Client: The target is RecR, a recombination protein from Ruegeria sp.: MAAQDNSDIEALIALMAKLPGLGPRSARRAVLHLIRKRALVLTPLADAMSRVAETARECLNCGNVGTSDICALCEDETRANGELCVVEDVADLWAMERAGVFKGRYHVLGGTLSALDAIGPEDLRIPRLVDRVSTEGVSEVILALNATIDGQTTAHYIADQLSGRVKLTSLAQGVPIGGELDYLDDGTISAALRARKEI

The starting design is a 74-residue minibinder: SREAREEAERLKARVDELGRELARLEPAEDSARMREGFLRWIAVQIELQPEAAVRFLRKRIAKLERKIREARAR

Structure prediction before any mutation:
Amino acid sequence: MAAQDNSDIEALIALMAKLPGLGPRSARRAVLHLIRKRALVLTPLADAMSRVAETARECLNCGNVGTSDICALCEDETRANGELCVVEDVADLWAMERAGVFKGRYHVLGGTLSALDAIGPEDLRIPRLVDRVSTEGVSEVILALNATIDGQTTAHYIADQLSGRVKLTSLAQGVPIGGELDYLDDGTISAALRARKEI
Amino acid sequence: SREAREEAERLKARVDELGRELARLEPAEDSARMREGFLRWIAVQIELQPEAAVRFLRKRIAKLERKIREARAR
Repeated sequence: MAAQDNSDIEALIALMAKLPGLGPRSARRAVLHLIRKRALVLTPLADAMSRVAETARECLNCGNVGTSDICALCEDETRANGELCVVEDVADLWAMERAGVFKGRYHVLGGTLSALDAIGPEDLRIPRLVDRVSTEGVSEVILALNATIDGQTTAHYIADQLSGRVKLTSLAQGVPIGGELDYLDDGTISAALRARKEI
Repeated sequence: SREAREEAERLKARVDELGRELARLEPAEDSARMREGFLRWIAVQIELQPEAAVRFLRKRIAKLERKIREARAR
């Protein structure tokens, strides 16, 4: 008789090990836990993952992640207040929304400019941002990019592209250098919005 | 190095030339402002990271050449 075939379990462990923050040992422990809790955790998790794999969409307008081609925030007319908040990634958008203090709309760039990583303006949603400012009745663009060199270089590029077309502000310097919005608490995000400065 | 900066400057000029040709083939509002913004951004990268700028600009040239071929085939 051949040795026991664990190929599906080992494949799952290998896939889980690709996730950020999960090493091979942690992935194995997680999978064994899932198997031990098959009915309560593993089966519902697999079903949820399958549904997300089929339904996840990036919003064609702003780059948010949801289940529609145009996200609920972009369709919400109560958010058409003229304010457009520019963030690097979807996680930053979700952190801003968790704080619950911003009432306008978002634009997700999808990253930052980097010559080293070969990421130019056309590889980000920067051309789309310029178009949105021209077509969506935008009165203020709030640059909520991370306090990293690449984030601030990207903010400067965007400010240059939009200078003279729209009011530009940035979040207050209370956001730590190298910090990501996703790791900040709601009170810190709220204070940075209130103290934002015109560029 | 000086050699990398000089090569990056030549490649930047080529990107500008190709970008202007693509704009003639596929006119778009704001294309000139976007092209000028890119040229200003890459000029800074040439000073800070000239070898990375050379690699970036070569890839950009190949992409622009492909877009121009596709635009002419239409």

Where do they meet?

Consultant: Binder helices 2 and 3 lie against a target loop around L113 to G120, the acidic E122 and D123, and the helix carrying Y157, D160 and Q161, with R165 just beyond. Every structure and outcome here is computed, so the rankings reflect predictions and no measured affinity.

Client: The first trial combines F38L, A52F and F56L. What do the original residues touch, and how does it fare?

Consultant: Binder F38, on helix 2, rests on target P121. On helix 3, A52 meets target A115 and L116, and F56 covers A118, I119 and G120. The combination ranks far lower than the start, with no reliable binding pose. Crowding at 52 or lost aromatic packing could be responsible, but the effects cannot be separated.

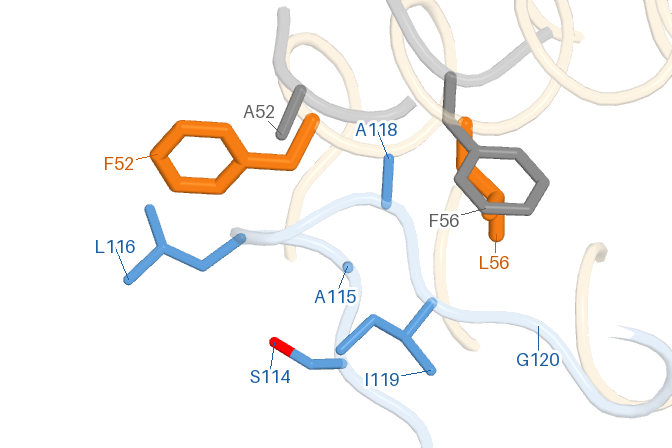
F56L and A52F are shown with old side chains in gray, new ones in orange, and target residues, including A115, L116 and I119, in blue. Each close-up shows one of several predicted models, with close polar atoms joined by dashes; the discussion ignores those that don't recur across predictions.

Client: What about A28E?

Consultant: A28 sits in a binder loop without any lasting target contact. The ranking is essentially unchanged. Glutamate finds no partner either, which probably explains the indifference, although nearby binder D30 gains contact with target V130 and binder R33 stops resting on target R165.

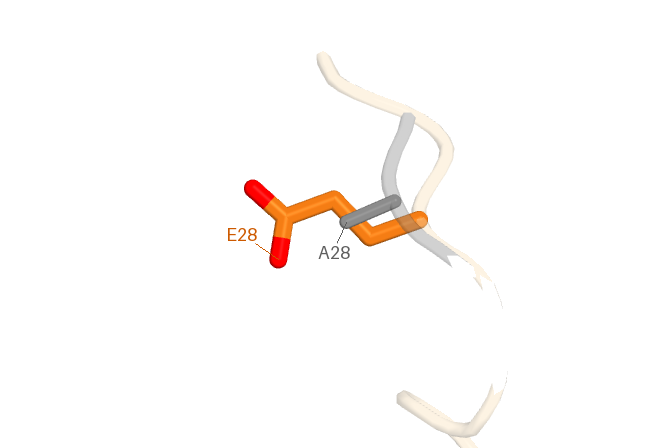
A28E is shown with no target residue close enough to draw.

Client: And M34F, on helix 2?

Consultant: Binder M34 lies against target P127 and Q161. The calculation has no real preference, so methionine stays. Phenylalanine keeps both contacts and adds V130, but binder R33 loses a hydrogen bond to target S163, among other shifts. The gains and losses may cancel.

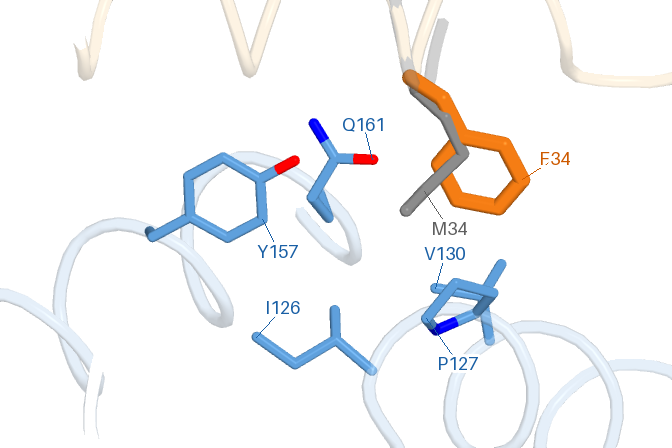
M34F appears beside target P127, V130, Y157 and Q161.

Client: What does G37Y do?

Consultant: Binder G37, also on helix 2, just grazes target Y157 and Q161. Tyrosine is strongly disfavored by the calculation, and no dependable pose emerges. The two helices probably approach too closely here to admit a large ring.

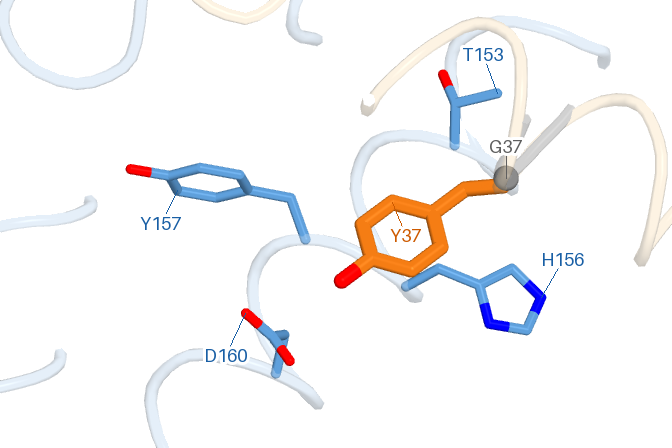
G37Y is shown near target T153, H156, Y157 and D160, with the old binder laid onto the new pose.

Client: How does F56W compare?

Consultant: Binder F56 covers target A118, I119 and G120. With tryptophan, predicted affinity is much lower. The new residue hydrogen-bonds to the backbone of target S114, A118 and I119, but leaves G120, while binder R33 loses its bonds to the backbone of target Q161 and S163. The larger ring seems to gain local contacts at the expense of the overall fit.

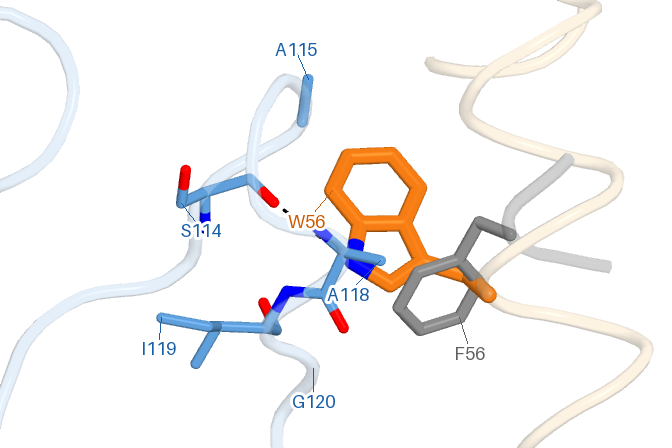
F56W is drawn with target S114, A115, A118, I119 and G120.

Client: What happens with W41N?

Consultant: Binder W41 reaches from helix 2 to target L113, S114, A115, G120 and Y157. This trial ranks far lower, and the binder cannot be placed with confidence. A small polar amide presumably cannot replace the broad ring surface that spans the loop and helix.

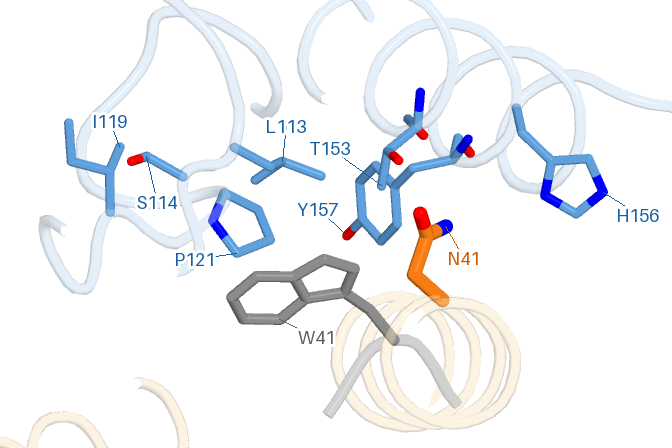
W41N is shown among target L113, S114, I119 and Y157.

Client: And the charge reversal R33E?

Consultant: Binder R33, on helix 2, hydrogen-bonds to the backbone of target D160, Q161 and S163, although it lies near the similarly positive R165. Glutamate is disfavored. It keeps only the bond from its own backbone to Q161, and the salt bridge from binder D30 to target R165 also disappears. Arginine can donate hydrogen bonds to exposed carbonyls at a helix end and glutamate cannot, which likely outweighs any relief of repulsion.

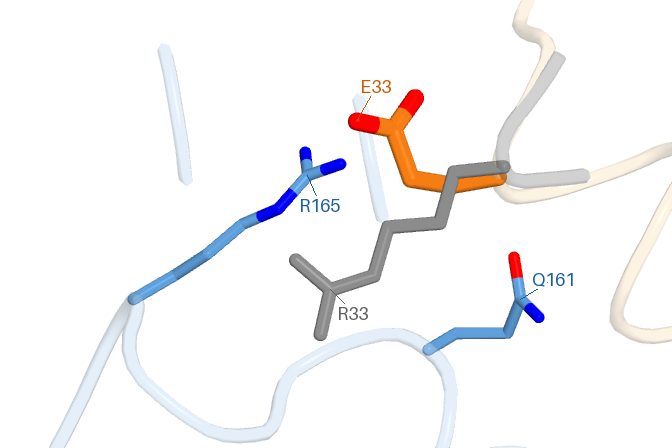
R33E appears with target Q161 and R165, with the old binder overlaid on the new pose.

Client: What about W41D?

Consultant: This removes the tryptophan lying against target L113 to A115, G120 and Y157. Predicted affinity is far lower, and there is no credible pose. Besides giving up that packing, aspartate would probably pay a price for bringing charge into a largely nonpolar patch.

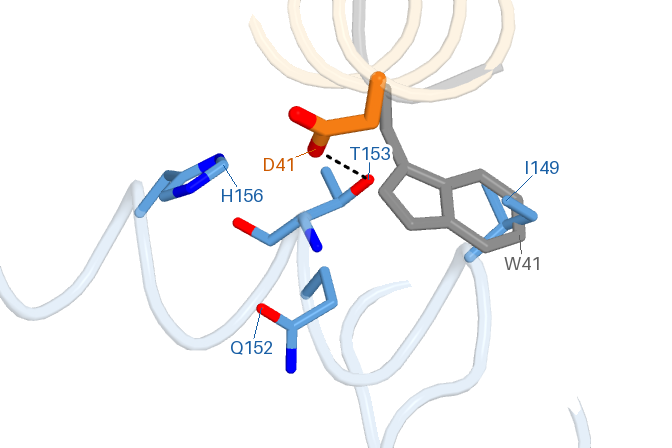
W41D is shown near target I149, Q152, T153 and H156, with the old binder superimposed on the new pose.

Client: How do A28S, V44F and R60K fare together?

Consultant: Neither binder A28 nor V44, on helix 2, has a persistent contact, while R60 on helix 3 forms a salt bridge with target E122. The trio ranks higher and becomes the working design. F44 now rests on target T153, K60 preserves the salt bridge, and S28 stays free, although binder W41 loses its packing against target G120 and Y157. Extending the interface with a ring at 44 is a plausible reason, but no trial isolates it.

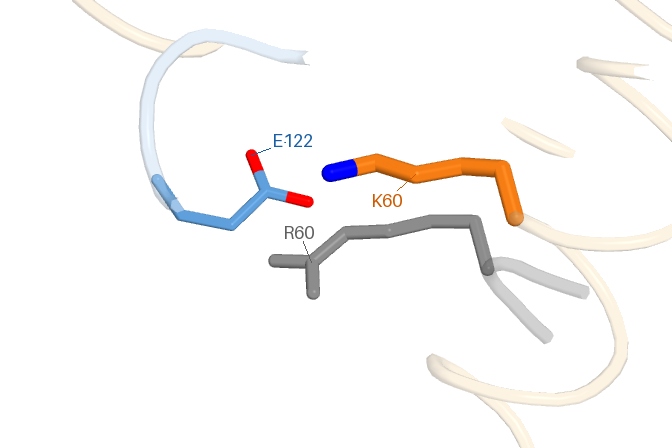
R60K is drawn beside target E122.

Client: On that background, what does L48I do?

Consultant: Binder L48, on helix 2, only brushes target I149. The calculation favors isoleucine, so it joins the working design. It touches I149 just as lightly, and the contacts do not explain the gain.

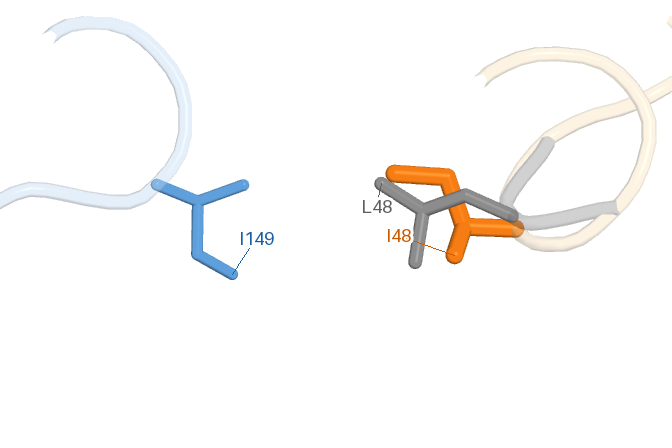
L48I is shown next to target I149.

Client: And M34V?

Consultant: In the working design, binder M34 makes only glancing contact with target P127, Y157 and Q161. Predicted affinity is higher with valine, which is carried forward. V34 still skims Y157 and Q161, while binder K60 loses its salt bridge to target E122. A compact side chain may let the helices settle together better, but no new contact accounts for the result.

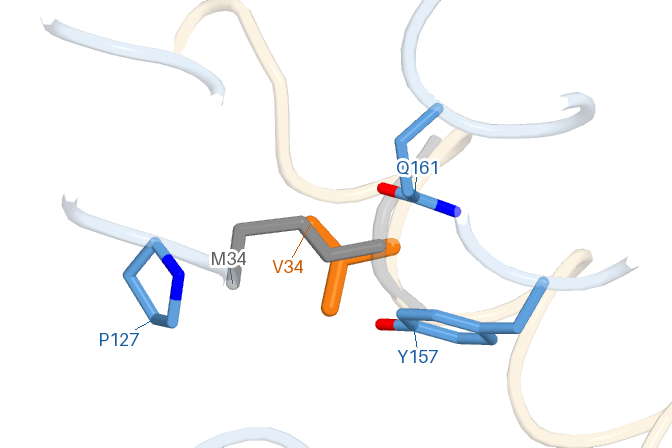
M34V appears with target P127, Y157 and Q161.

Client: What comes of Q49Y?

Consultant: Binder Q49, in the loop after helix 2, lightly touches target A115 and L116. The trial ranks about level with the working design and is not kept. Tyrosine settles against L116, and binder F44 reaches target I149, L184 and D185, so additional contacts need not raise predicted affinity.

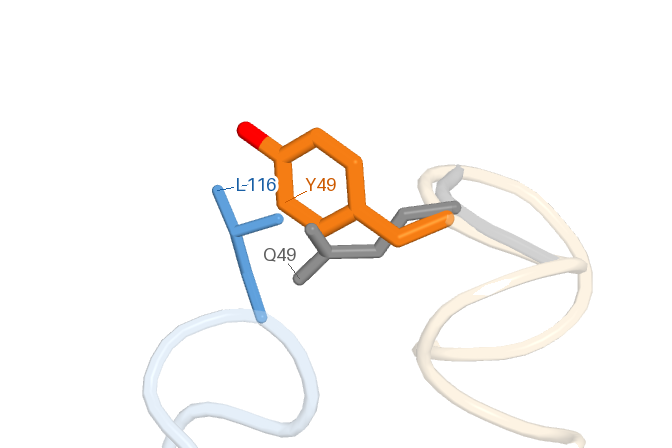
Q49Y is shown by target L116, with the old binder laid onto the new pose.

Client: What about V34L, F38R and Q49F at once?

Consultant: All three binder residues make marginal contacts: V34 with target Y157 and Q161, F38 with Y157, and Q49 with A115 and L116. The set is heavily disfavored and yields no trustworthy pose. Both trials that replace F38 end this way, hinting that its ring matters, but each includes other changes.

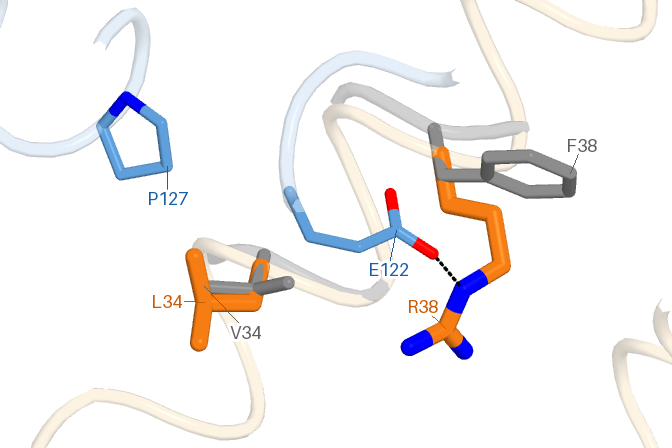
F38R and V34L are drawn near target E122 and P127, with the old binder overlaid on the new pose.

Client: How does I48M do?

Consultant: Binder I48 sits just within reach of target I149. Methionine makes no appreciable difference to the ranking, so isoleucine remains. M48 has no stable contact, while binder F44 picks up I149 and K60 regains target E122. Direct contact from position 48 appears dispensable.

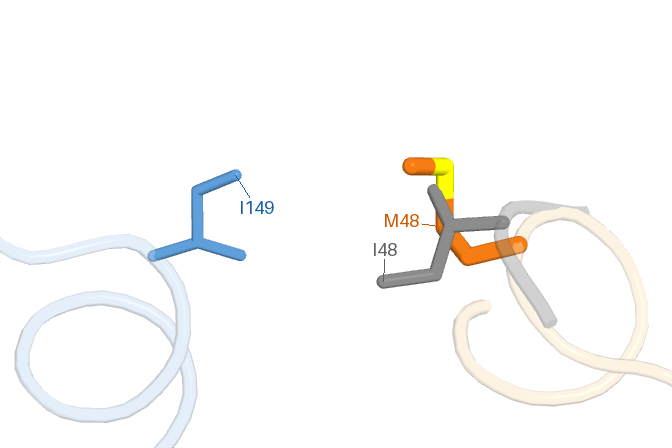
I48M is shown alongside target I149.

Client: And V34D with A62E and E70R?

Consultant: Binder V34 skims target Y157 and Q161, whereas A62 and E70 on helix 3 have no regular partners on the target. This variant ranks lower. D34 makes the same light contacts, and the other two still make none. However, binder D30 loses target R165, and binder R33 loses its bond to the D160 backbone and bonds differently to Q161. Aspartate may disturb this neighboring polar network, though the helix 3 changes could contribute.

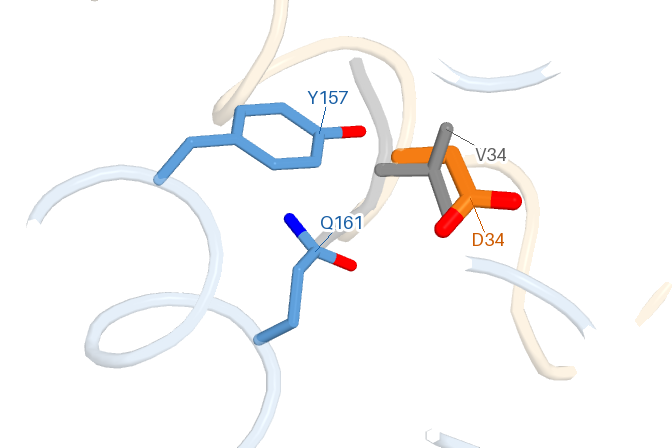
V34D appears beside target Y157 and Q161.

Client: What happens with V34E, R35K and Q49H?

Consultant: Binder V34 grazes target Y157 and Q161, Q49 grazes A115 and L116, and R35 on helix 2 has no sustained contact. Predicted affinity is about the same, so the working design stands. E34 bonds through its backbone to target Q161 but lies near the negative E122, H49 leans on target L116, and K35 remains free. Binder E29 also gains a salt bridge to target R165, so new attractions may offset the repulsion.

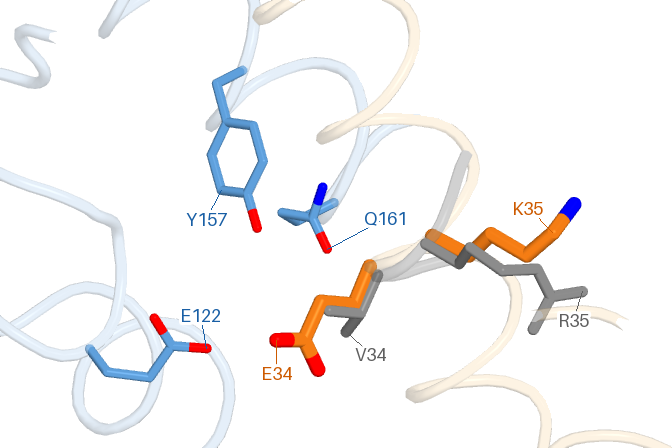
V34E and R35K are shown with target E122, Y157 and Q161.

Client: What does W41M give?

Consultant: Binder W41 now rests on target L113, S114 and A115. Methionine ranks much lower. It contacts target T153 and Y157 instead of the loop, and the links from binder D30 to target R165 and from R33 to the D160 backbone are lost. Taken with the asparagine and aspartate results, this suggests that the position needs the broad, flat ring, and that being nonpolar is not enough.

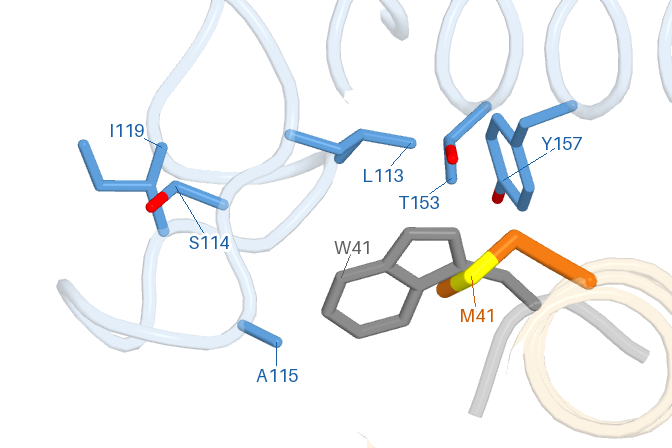
W41M is drawn among target L113, S114, A115, T153 and Y157.

Client: And G37W?

Consultant: Binder G37 lies in faint contact with target Y157, D160 and Q161. The calculation strongly disfavors tryptophan and finds no convincing pose. As with tyrosine, there is probably too little room between the helices.

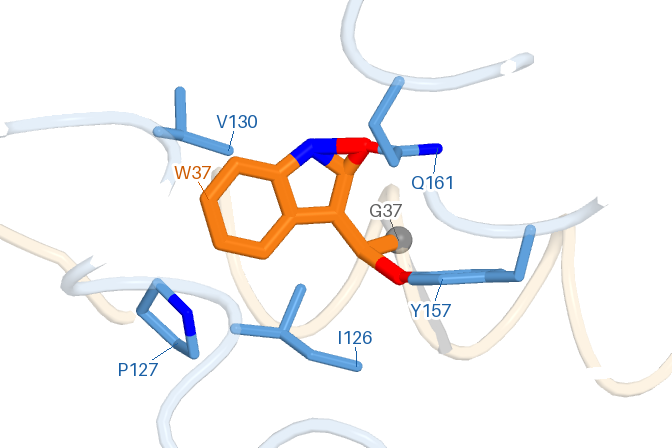
G37W is shown near target P127, V130, Y157 and Q161, with the old binder superimposed on the new pose.

Client: Which design ranks highest overall?

Consultant: The one carrying A28S, M34V, V44F, L48I and R60K ranks far higher than the start and has a confidently predicted interface. Its sequence is: SREAREEAERLKARVDELGRELARLEPSEDSARVREGFLRWIAFQIEIQPEAAVRFLRKKIAKLERKIREARAR

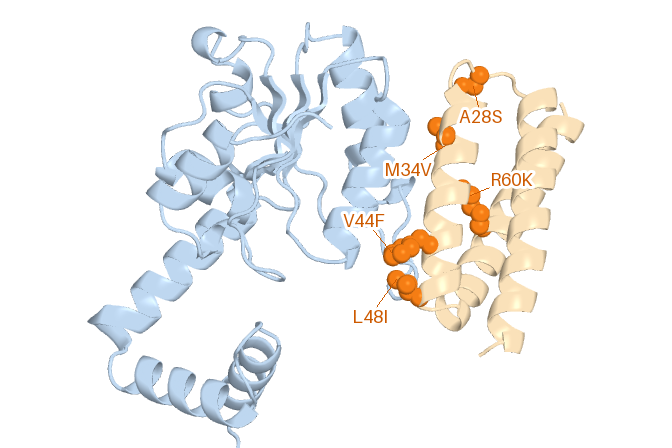
The whole final complex shows the target in pale blue and the binder in pale orange, with side chains that differ from the start as orange spheres.

Client: So what does this target want from a binder?

Consultant: The predictions favor well-fitted aromatic rings against the target loop: tryptophan at binder 41 on L113 to A115, and phenylalanine at 56 on A115 and A118 to G120, with binder Q45 and A52 alongside. At the end of the target helix, they favor arginine at binder 33, bonding to the backbone of D160, Q161 and S163. Salt bridges from binder D30, R40 and K67 to target R165, D160 and E122, respectively, complete the modelled interface, though no trial changes those three.

They also favor glycine over large rings at binder 37, valine over methionine at 34, and isoleucine over leucine at 48. Phenylalanine at 44, against target T153, is supported only as part of a combination. The changes to avoid are bulk at 37, smaller side chains at 41, tryptophan at 56 and charge reversal at 33, and replacing F38 deserves caution. Extra contacts at the edge, as at 49, bring no predicted gain in themselves.